# Tuning a minibinder against mannose-6-phosphate isomerase

We start with a 66-residue minibinder sitting against a β-sheet of bacterial mannose-6-phosphate isomerase. All the structures and binding outcomes we discuss are computed predictions, not measurements.

Here is the target: MEEGPRYRINRIVIKPGHHMSTQMHYHRSEHWIVVSGTARVICDEKETLLKQKESTYVPMNTRHRVENPGSIPLVMIEVQNGEYLGDDDIHRLDDAE

And here is the starting design: QELKFDPKMSPKEQRIVEKIYNTFMRYLENGLKDLKGIFKPPVSEEEDPNGAYTRLTADVDVKKLQ

A model of the two together, with the target as the first chain:
Amino acid sequence: MEEGPRYRINRIVIKPGHHMSTQMHYHRSEHWIVVSGTARVICDEKETLLKQKESTYVPMNTRHRVENPGSIPLVMIEVQNGEYLGDDDIHRLDDAE
Amino acid sequence: QELKFDPKMSPKEQRIVEKIYNTFMRYLENGLKDLKGIFKPPVSEEEDPNGAYTRLTADVDVKKLQ
Repeated sequence: MEEGPRYRINRIVIKPGHHMSTQMHYHRSEHWIVVSGTARVICDEKETLLKQKESTYVPMNTRHRVENPGSIPLVMIEVQNGEYLGDDDIHRLDDAE
Repeated sequence: QELKFDPKMSPKEQRIVEKIYNTFMRYLENGLKDLKGIFKPPVSEEEDPNGAYTRLTADVDVKKLQ
């Protein structure tokens, strides 16, 4: 059993013109790194474009979503860290595609 | 490009996230080697039911970071 902050990695591949649902989490921070393609990151209605090798962070308690506005697959790495990384800390918000 | 951290993160947490970032940057520059070397089993994979994305998830083994 491991105590203290945990670190989780997601490798996410998003099809051109698609997105992930808006999310919020209360017990984790996230850092996003673009491996290839282009990410449109929306945090609390602020939009940032990230290209290959660029990164950003998402603070706790921040609504966020990522979209692939490009024409090639978006491959990104998401690093999550916090004291609790259970899936019940992820609150997906319904939105239209 | 330099990482920007949430000001609320502790210095220890910042250093670990920085190591993870640098590890991925090395693999991008040198081609992929075994990135699984820093993961704790199990590694899970999922596909979005609507077909929009795929996700591979694993916990990081901090002891294996360089």

The binder holds on in three places. Its second strand and flanking loops, from Ala52 to Val60, pair backbone to backbone with the target between Tyr7 and Lys15. Its first helix lays Ile16, Val17, Ile20, Tyr21 and Phe24 over a largely hydrophobic face that includes target Tyr7, Ile9, Ile33, Ile77 and Val79. Its N-terminal loop rests against target His31, Tyr57 and Pro59.

Each trial makes a mutation in the best binder so far, which we call the current lead.

## Phe24→Leu

Against the current lead, Phe24→Leu likely ties on predicted binding. From the binder's helix, phenylalanine touches target Ile9 and Ile77, while the smaller leucine reaches only Ile77. Binder Phe5 also leaves target His31. A hydrophobic side chain without a ring seems sufficient here, but a tie leaves the starting design in place.

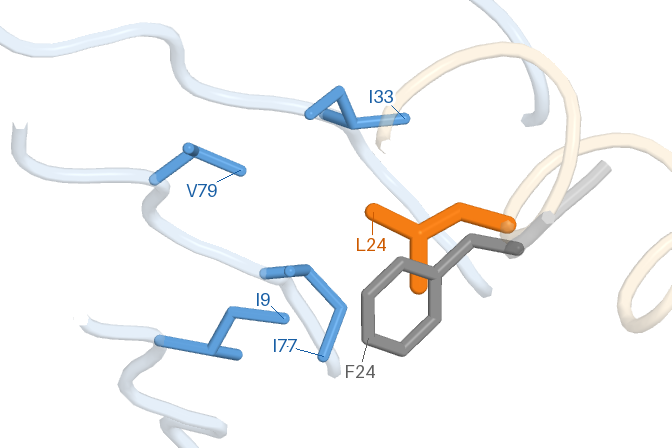
Phe24→Leu, with the old side chain in gray, the new one in orange, and target Ile9, Ile33, Ile77 and Val79 in blue. The close-ups each come from a single predicted structure, whose polar contacts are dashed; the text counts only contacts that most of the models share.

## Leu56→Val

Next we evaluate Leu56→Val, and the result is predicted to bind about as tightly as the current lead. This strand position keeps its backbone hydrogen bond to target Arg11, though valine no longer rests against that arginine. Other contacts fade, including the salt bridge from binder Asp59 to target Arg6, at no apparent cost. We keep leucine.

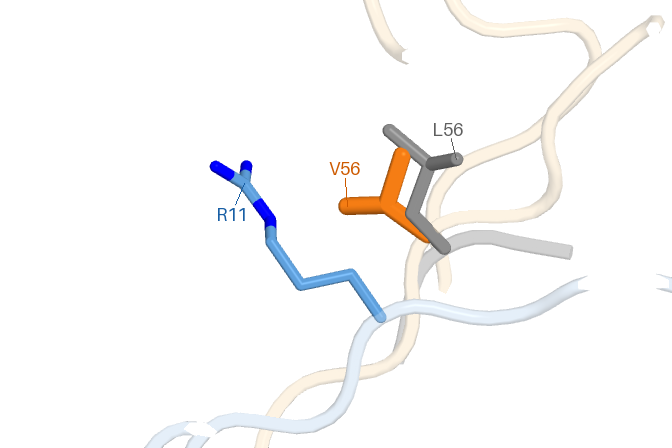
Leu56→Val beside target Arg11.

## Val17→Thr

What does Val17→Thr do for complex formation? The prediction is no real difference. Valine, on the helix, touches target Tyr7 and His31. Threonine has a similar shape, with a hydroxyl replacing a methyl, and retains only His31. This design seems to tolerate the added polarity, and valine stays.

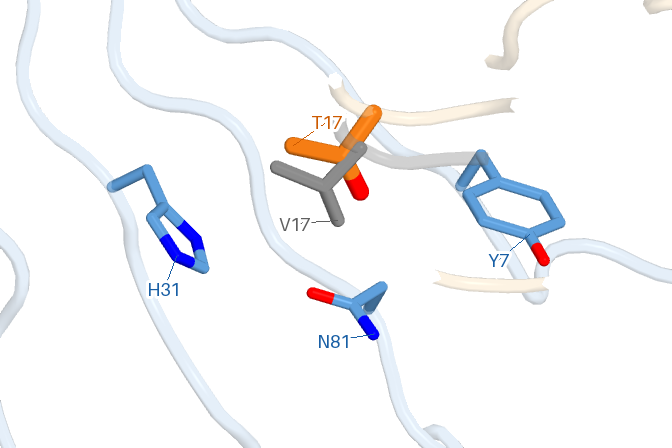
Val17→Thr with target Tyr7, His31 and Asn81.

## Ala58→Leu

The model says Ala58→Leu leaves the interface about as strong as before. The strand keeps its backbone bond to target Ile9, and leucine adds side-chain packing there. Meanwhile the binder loses contacts with target Pro5, Arg6 and Tyr7, so gains and losses may cancel. We stay with alanine.

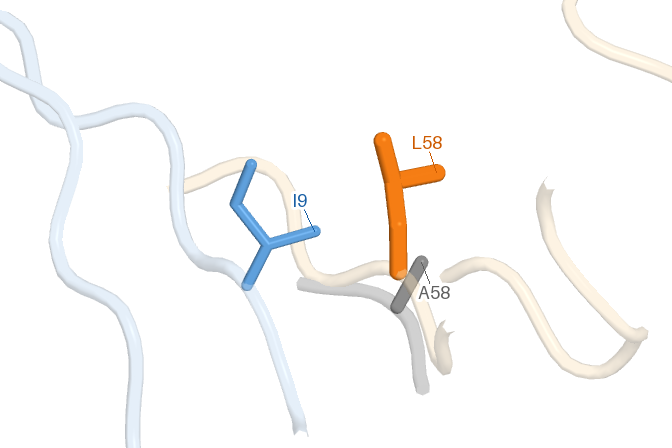
Ala58→Leu next to target Ile9.

## Thr57→Asp

Thr57→Asp comes out as affinity-reducing in the prediction. On the strand, threonine lies against target Arg8 and Asn10 and hydrogen-bonds to the latter. You might expect an acid to suit the nearby arginine, but the variant cannot be placed reliably on the target. Aspartate's poor fit to β-strands may contribute. Threonine remains.

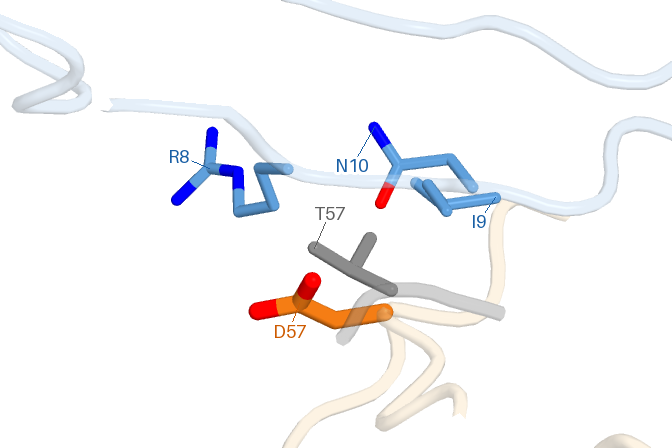
Thr57→Asp with target Arg8, Ile9 and Asn10.

## Thr57→Leu

For Thr57→Leu, the computed verdict is a severely impaired binder. Again there is no dependable bound arrangement to inspect. Leucine and aspartate differ greatly, yet both lack threonine's hydroxyl and its strand-favoring β-branch. We can infer that the bond to target Asn10, the branched shape, or both matter, and we keep threonine.

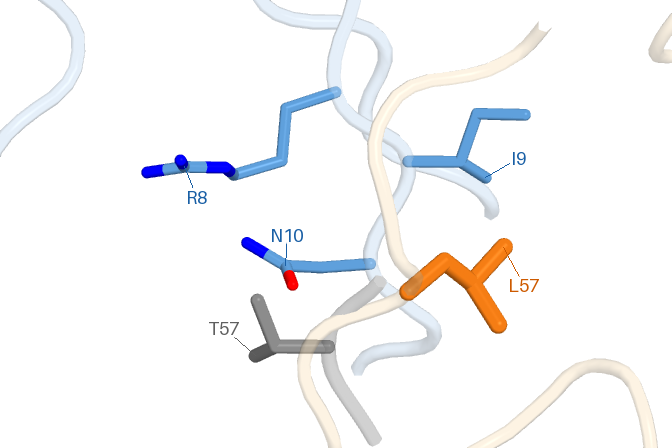
Thr57→Leu with target Arg8, Ile9 and Asn10.

## Leu3→Ile

Against the current lead, Leu3→Ile likely wins on predicted binding, and by a wide margin. In the N-terminal loop, leucine only grazes target Ser55, whereas isoleucine settles onto target Ile33. The backbone of binder Lys4 gains a hydrogen bond to target Ser55, and binder Val17 and Tyr21 reach target Val79 and Ile77, respectively, although some other helix contacts go.

Moving the branch point seems to let the loop join the hydrophobic patch. This variant becomes the current lead.

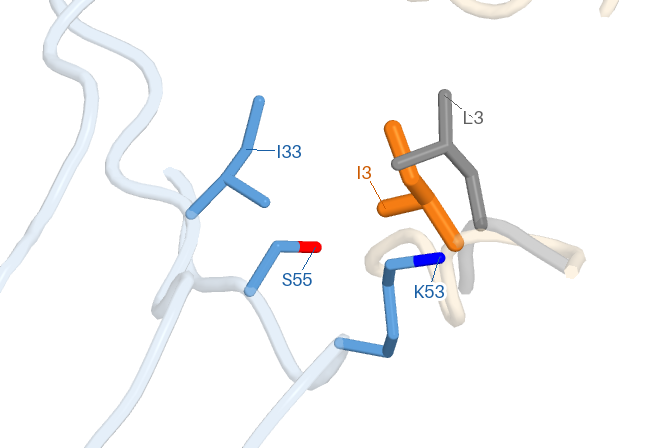
Leu3→Ile with target Ile33, Lys53 and Ser55, the old binder laid onto the new pose.

## Val17→Ala

Now we evaluate Val17→Ala, and we get a looser predicted binder than the current lead. Valine at this stage touches target His31 and Val79, while alanine just brushes His31. Trimming the side chain probably leaves a gap beneath the helix, so valine stays.

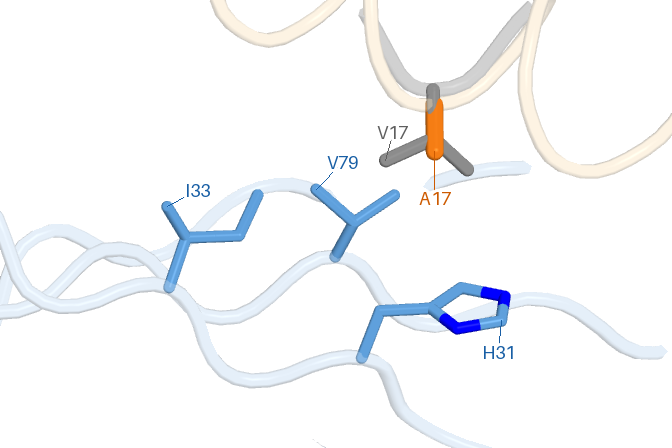
Val17→Ala facing target His31, Ile33 and Val79.

## Lys4→Arg

The predicted consequence of Lys4→Arg for complex formation is little difference. Arginine in this loop adds a salt bridge to target Glu54, and binder Glu13 gains a hydrogen bond to target His31. However, backbone pairing with target Ser55 is lost, while that with Lys53 survives. The exchange appears even, and we retain lysine.

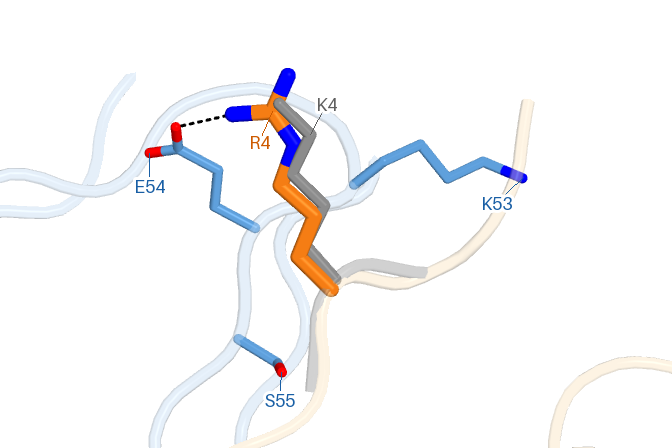
Lys4→Arg alongside target Lys53, Glu54 and Ser55.

## Tyr21→Met

The model says Tyr21→Met weakens the interface. Tyrosine, on the helix, covers target Ile33, Val35 and Ile77. With methionine the binder shifts, and the side chain meets target His31, Ile33 and Val79. Binder Ile3 comes off target Ile33, and the loop loses contacts with target Ser55 and Tyr57. The rigid ring may help position helix and loop together, and it stays.

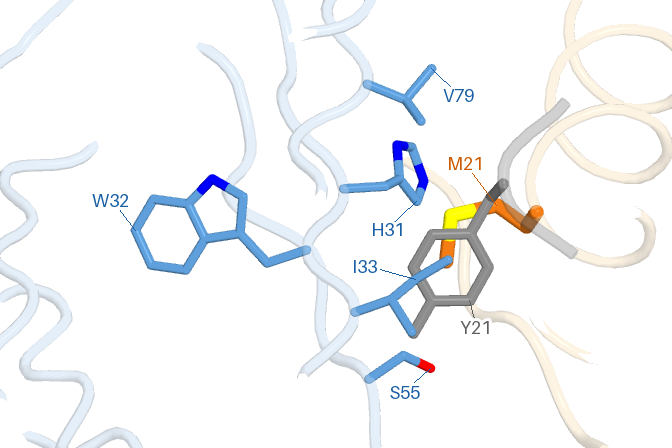
Tyr21→Met with target His31, Trp32, Ile33, Ser55 and Val79, the old binder overlaid on the new pose.

## Lys36→Arg

Lys36→Arg comes out as affinity-enhancing in the prediction. Neither residue makes a lasting contact with the target from this loop, and both are positively charged, so the contacts do not explain the gain. The current lead now carries both Ile3 and Arg36.

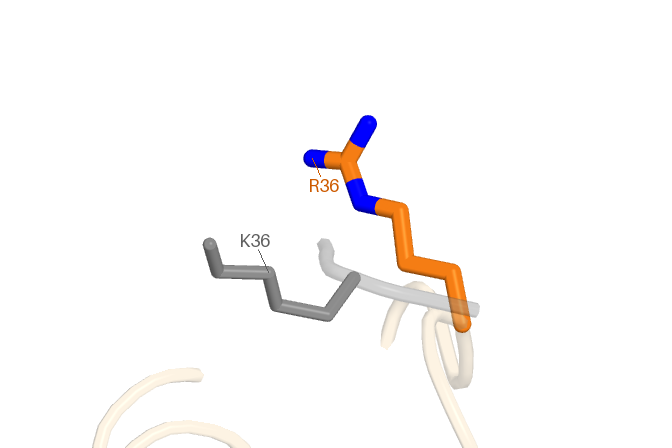
Lys36→Arg, the old binder laid onto the new pose, with no target residue near enough to draw.

## Ala58→Met

For Ala58→Met, the computed verdict is a greatly impaired binder. Like leucine earlier, methionine keeps the backbone bond and adds packing against target Ile9. The helix gains some contacts, but binder Gln1 loses its hold on target Ile33 and Lys53, and binder Phe5 leaves target His31. The cost may lie in that loop. Alanine remains.

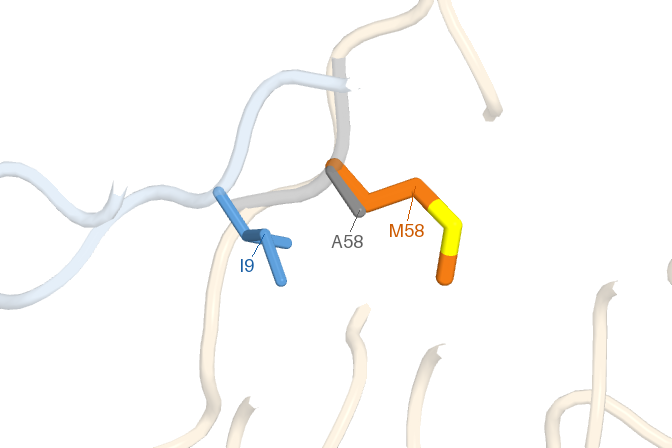
Ala58→Met beside target Ile9.

## Thr54→Val

Against the current lead, Thr54→Val likely loses on predicted binding. Swapping hydroxyl for methyl preserves the strand's backbone bond to target Val13, so the local contacts offer no explanation. Farther away, binder Lys4 gains backbone pairing with the target while binder Gln1 and Phe5 lose contacts. We keep threonine.

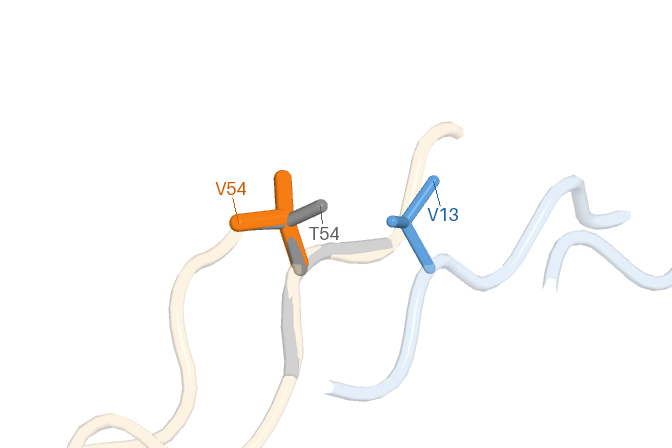
Thr54→Val opposite target Val13.

## Ala58→Phe

We turn to Ala58→Phe, which is predicted to bind more loosely than the current lead. The backbone bond to target Ile9 persists, but the ring finds no packing. Binder Gln1 again loses contacts as Lys4 gains them. Extra bulk seems to buy nothing at this position, though the penalty does not simply follow size. Alanine stays.

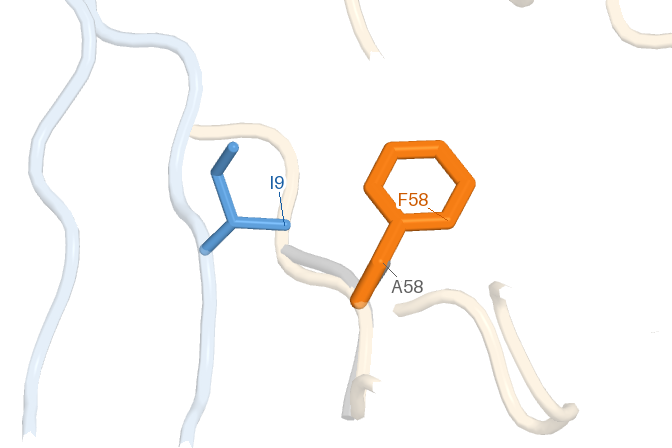
Ala58→Phe near target Ile9.

## Val17→Thr, with Ile3 and Arg36 present

What does Val17→Thr do for complex formation in this setting? The prediction is a loss. Threonine keeps valine's contact with target Val79 and adds His31, but the backbone of binder Asp6 loses its hydrogen bond to that histidine as the loop rearranges. This mutation tied earlier, when valine touched target Tyr7 and His31. Perhaps a hydroxyl is less welcome against nonpolar Val79. We retain valine.

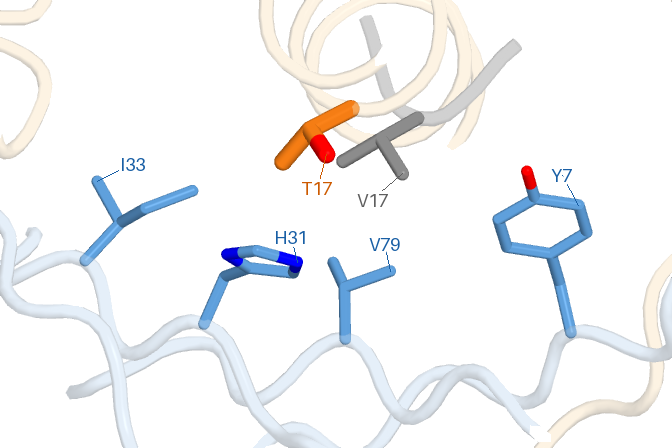
Val17→Thr among target Tyr7, His31, Ile33 and Val79.

## Phe24→Asp

The model says Phe24→Asp sharply weakens the interface. Phenylalanine now lies against target Ile9, Arg11 and Ile77. Aspartate trades all that packing for a salt bridge to the arginine, and binder Gln1 and Ile3 both leave target Ile33. Since leucine was tolerated earlier, hydrophobic coverage is probably what counts. Phenylalanine stays.

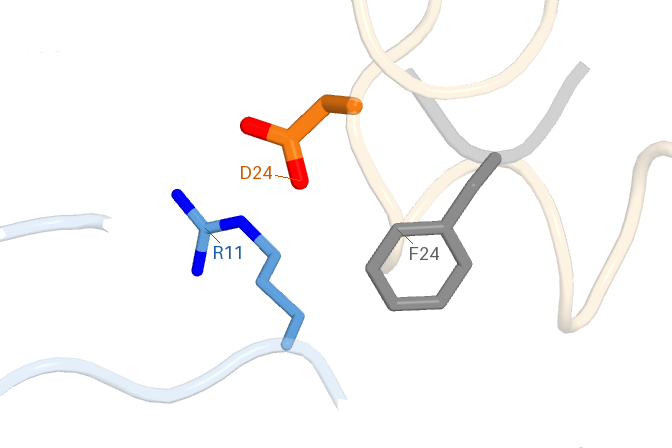
Phe24→Asp with target Arg11, the old binder superimposed on the new pose.

## Gln1→Ile

Gln1→Ile is predicted to be affinity-reducing. At the tip of the N-terminal loop, both side chains touch target Ile33 and Lys53, but only glutamine can hydrogen-bond to that lysine's backbone. With no other contacts changing, the missing bond is the likely cause. We keep glutamine.

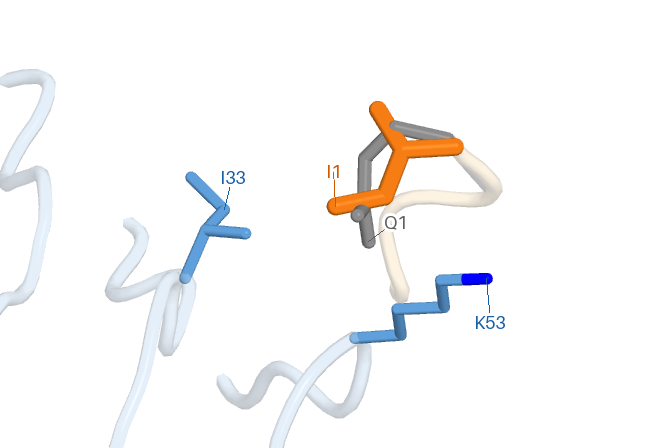
Gln1→Ile against target Ile33 and Lys53.

## Leu28→Ile

For Leu28→Ile, the computed verdict is a much poorer binder. Leucine reaches from the helix to target Arg11, whereas isoleucine meets target Val35, Gln52 and Lys53. Binder Gln1 loses its own contacts with target Lys53 and Ile33. A β-branched residue is less comfortable in a helix, and its new placement may also disturb the loop. Leucine remains.

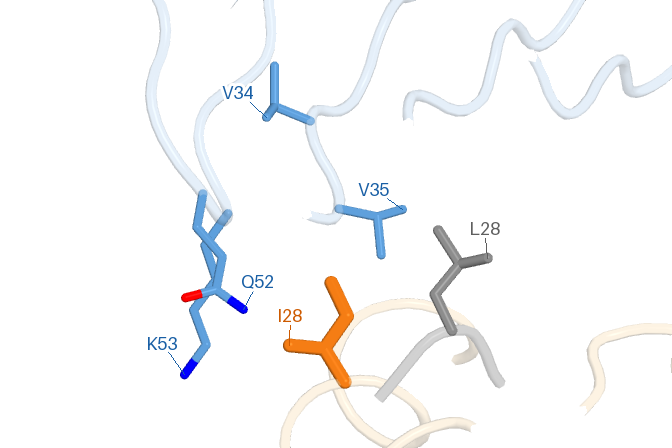
Leu28→Ile with target Val34, Val35, Gln52 and Lys53, the old binder laid onto the new pose.

## Val60→Pro

Against the current lead, Val60→Pro likely loses heavily on predicted binding. Just past the strand, valine rests on target Tyr7 and pairs with its backbone. The variant has no trustworthy placement on the target. Proline lacks an amide hydrogen and constrains the chain, which plausibly breaks this end of the pairing. We keep valine.

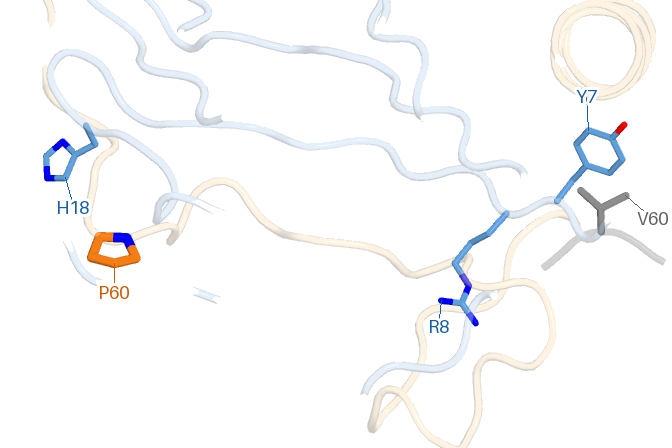
Val60→Pro with target Tyr7, Arg8 and His18, the variant laid onto the earlier design's pose.

## Leu3→Ile + Lys36→Arg

That brings us to the best design overall: QEIKFDPKMSPKEQRIVEKIYNTFMRYLENGLKDLRGIFKPPVSEEEDPNGAYTRLTADVDVKKLQ

It carries Leu3→Ile + Lys36→Arg, has a confidently modelled interface, and is predicted to bind far better than the starting design.

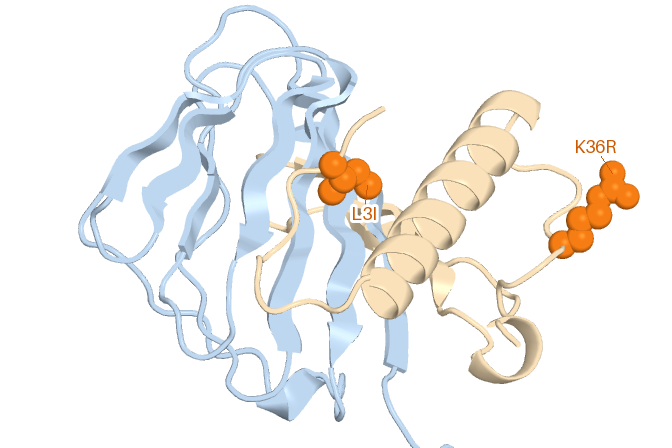
The whole final complex, with the target in pale blue, the binder in pale orange, and the side chains changed by Leu3→Ile + Lys36→Arg as orange spheres.

## What this target wants from a binder

The predictions favor a strand paired along target Tyr7 to Lys15, through the backbones of binder Ala52, Thr54, Leu56, Ala58 and Val60. They prefer threonine at 57, where it bonds to target Asn10, and threonine over valine at 54. Alanine is enough at 58, and position 56 accepts valine in the starting design.

On the binder's helix, they favor hydrophobic side chains of the appropriate shape: valine at 17 against target Val79, tyrosine at 21 across target Ile33 and Ile77, a large nonpolar residue at 24, and leucine at 28.

In the binder's loops, the largest predicted gain comes from isoleucine at 3, seated on target Ile33. Glutamine at 1 supplies a hydrogen bond to the backbone of target Lys53, and arginine at 36 is favored for reasons the contacts do not reveal.

The predictions argue against proline at 60, methionine or phenylalanine at 58, isoleucine at 28, and shrinking position 17 or making it polar in the final design. They also discourage trading hydrophobic packing for a salt bridge. Because several unfavorable mutations add a local contact while the N-terminal loop loses others, they favor changes that keep strand, helix and loop seated together.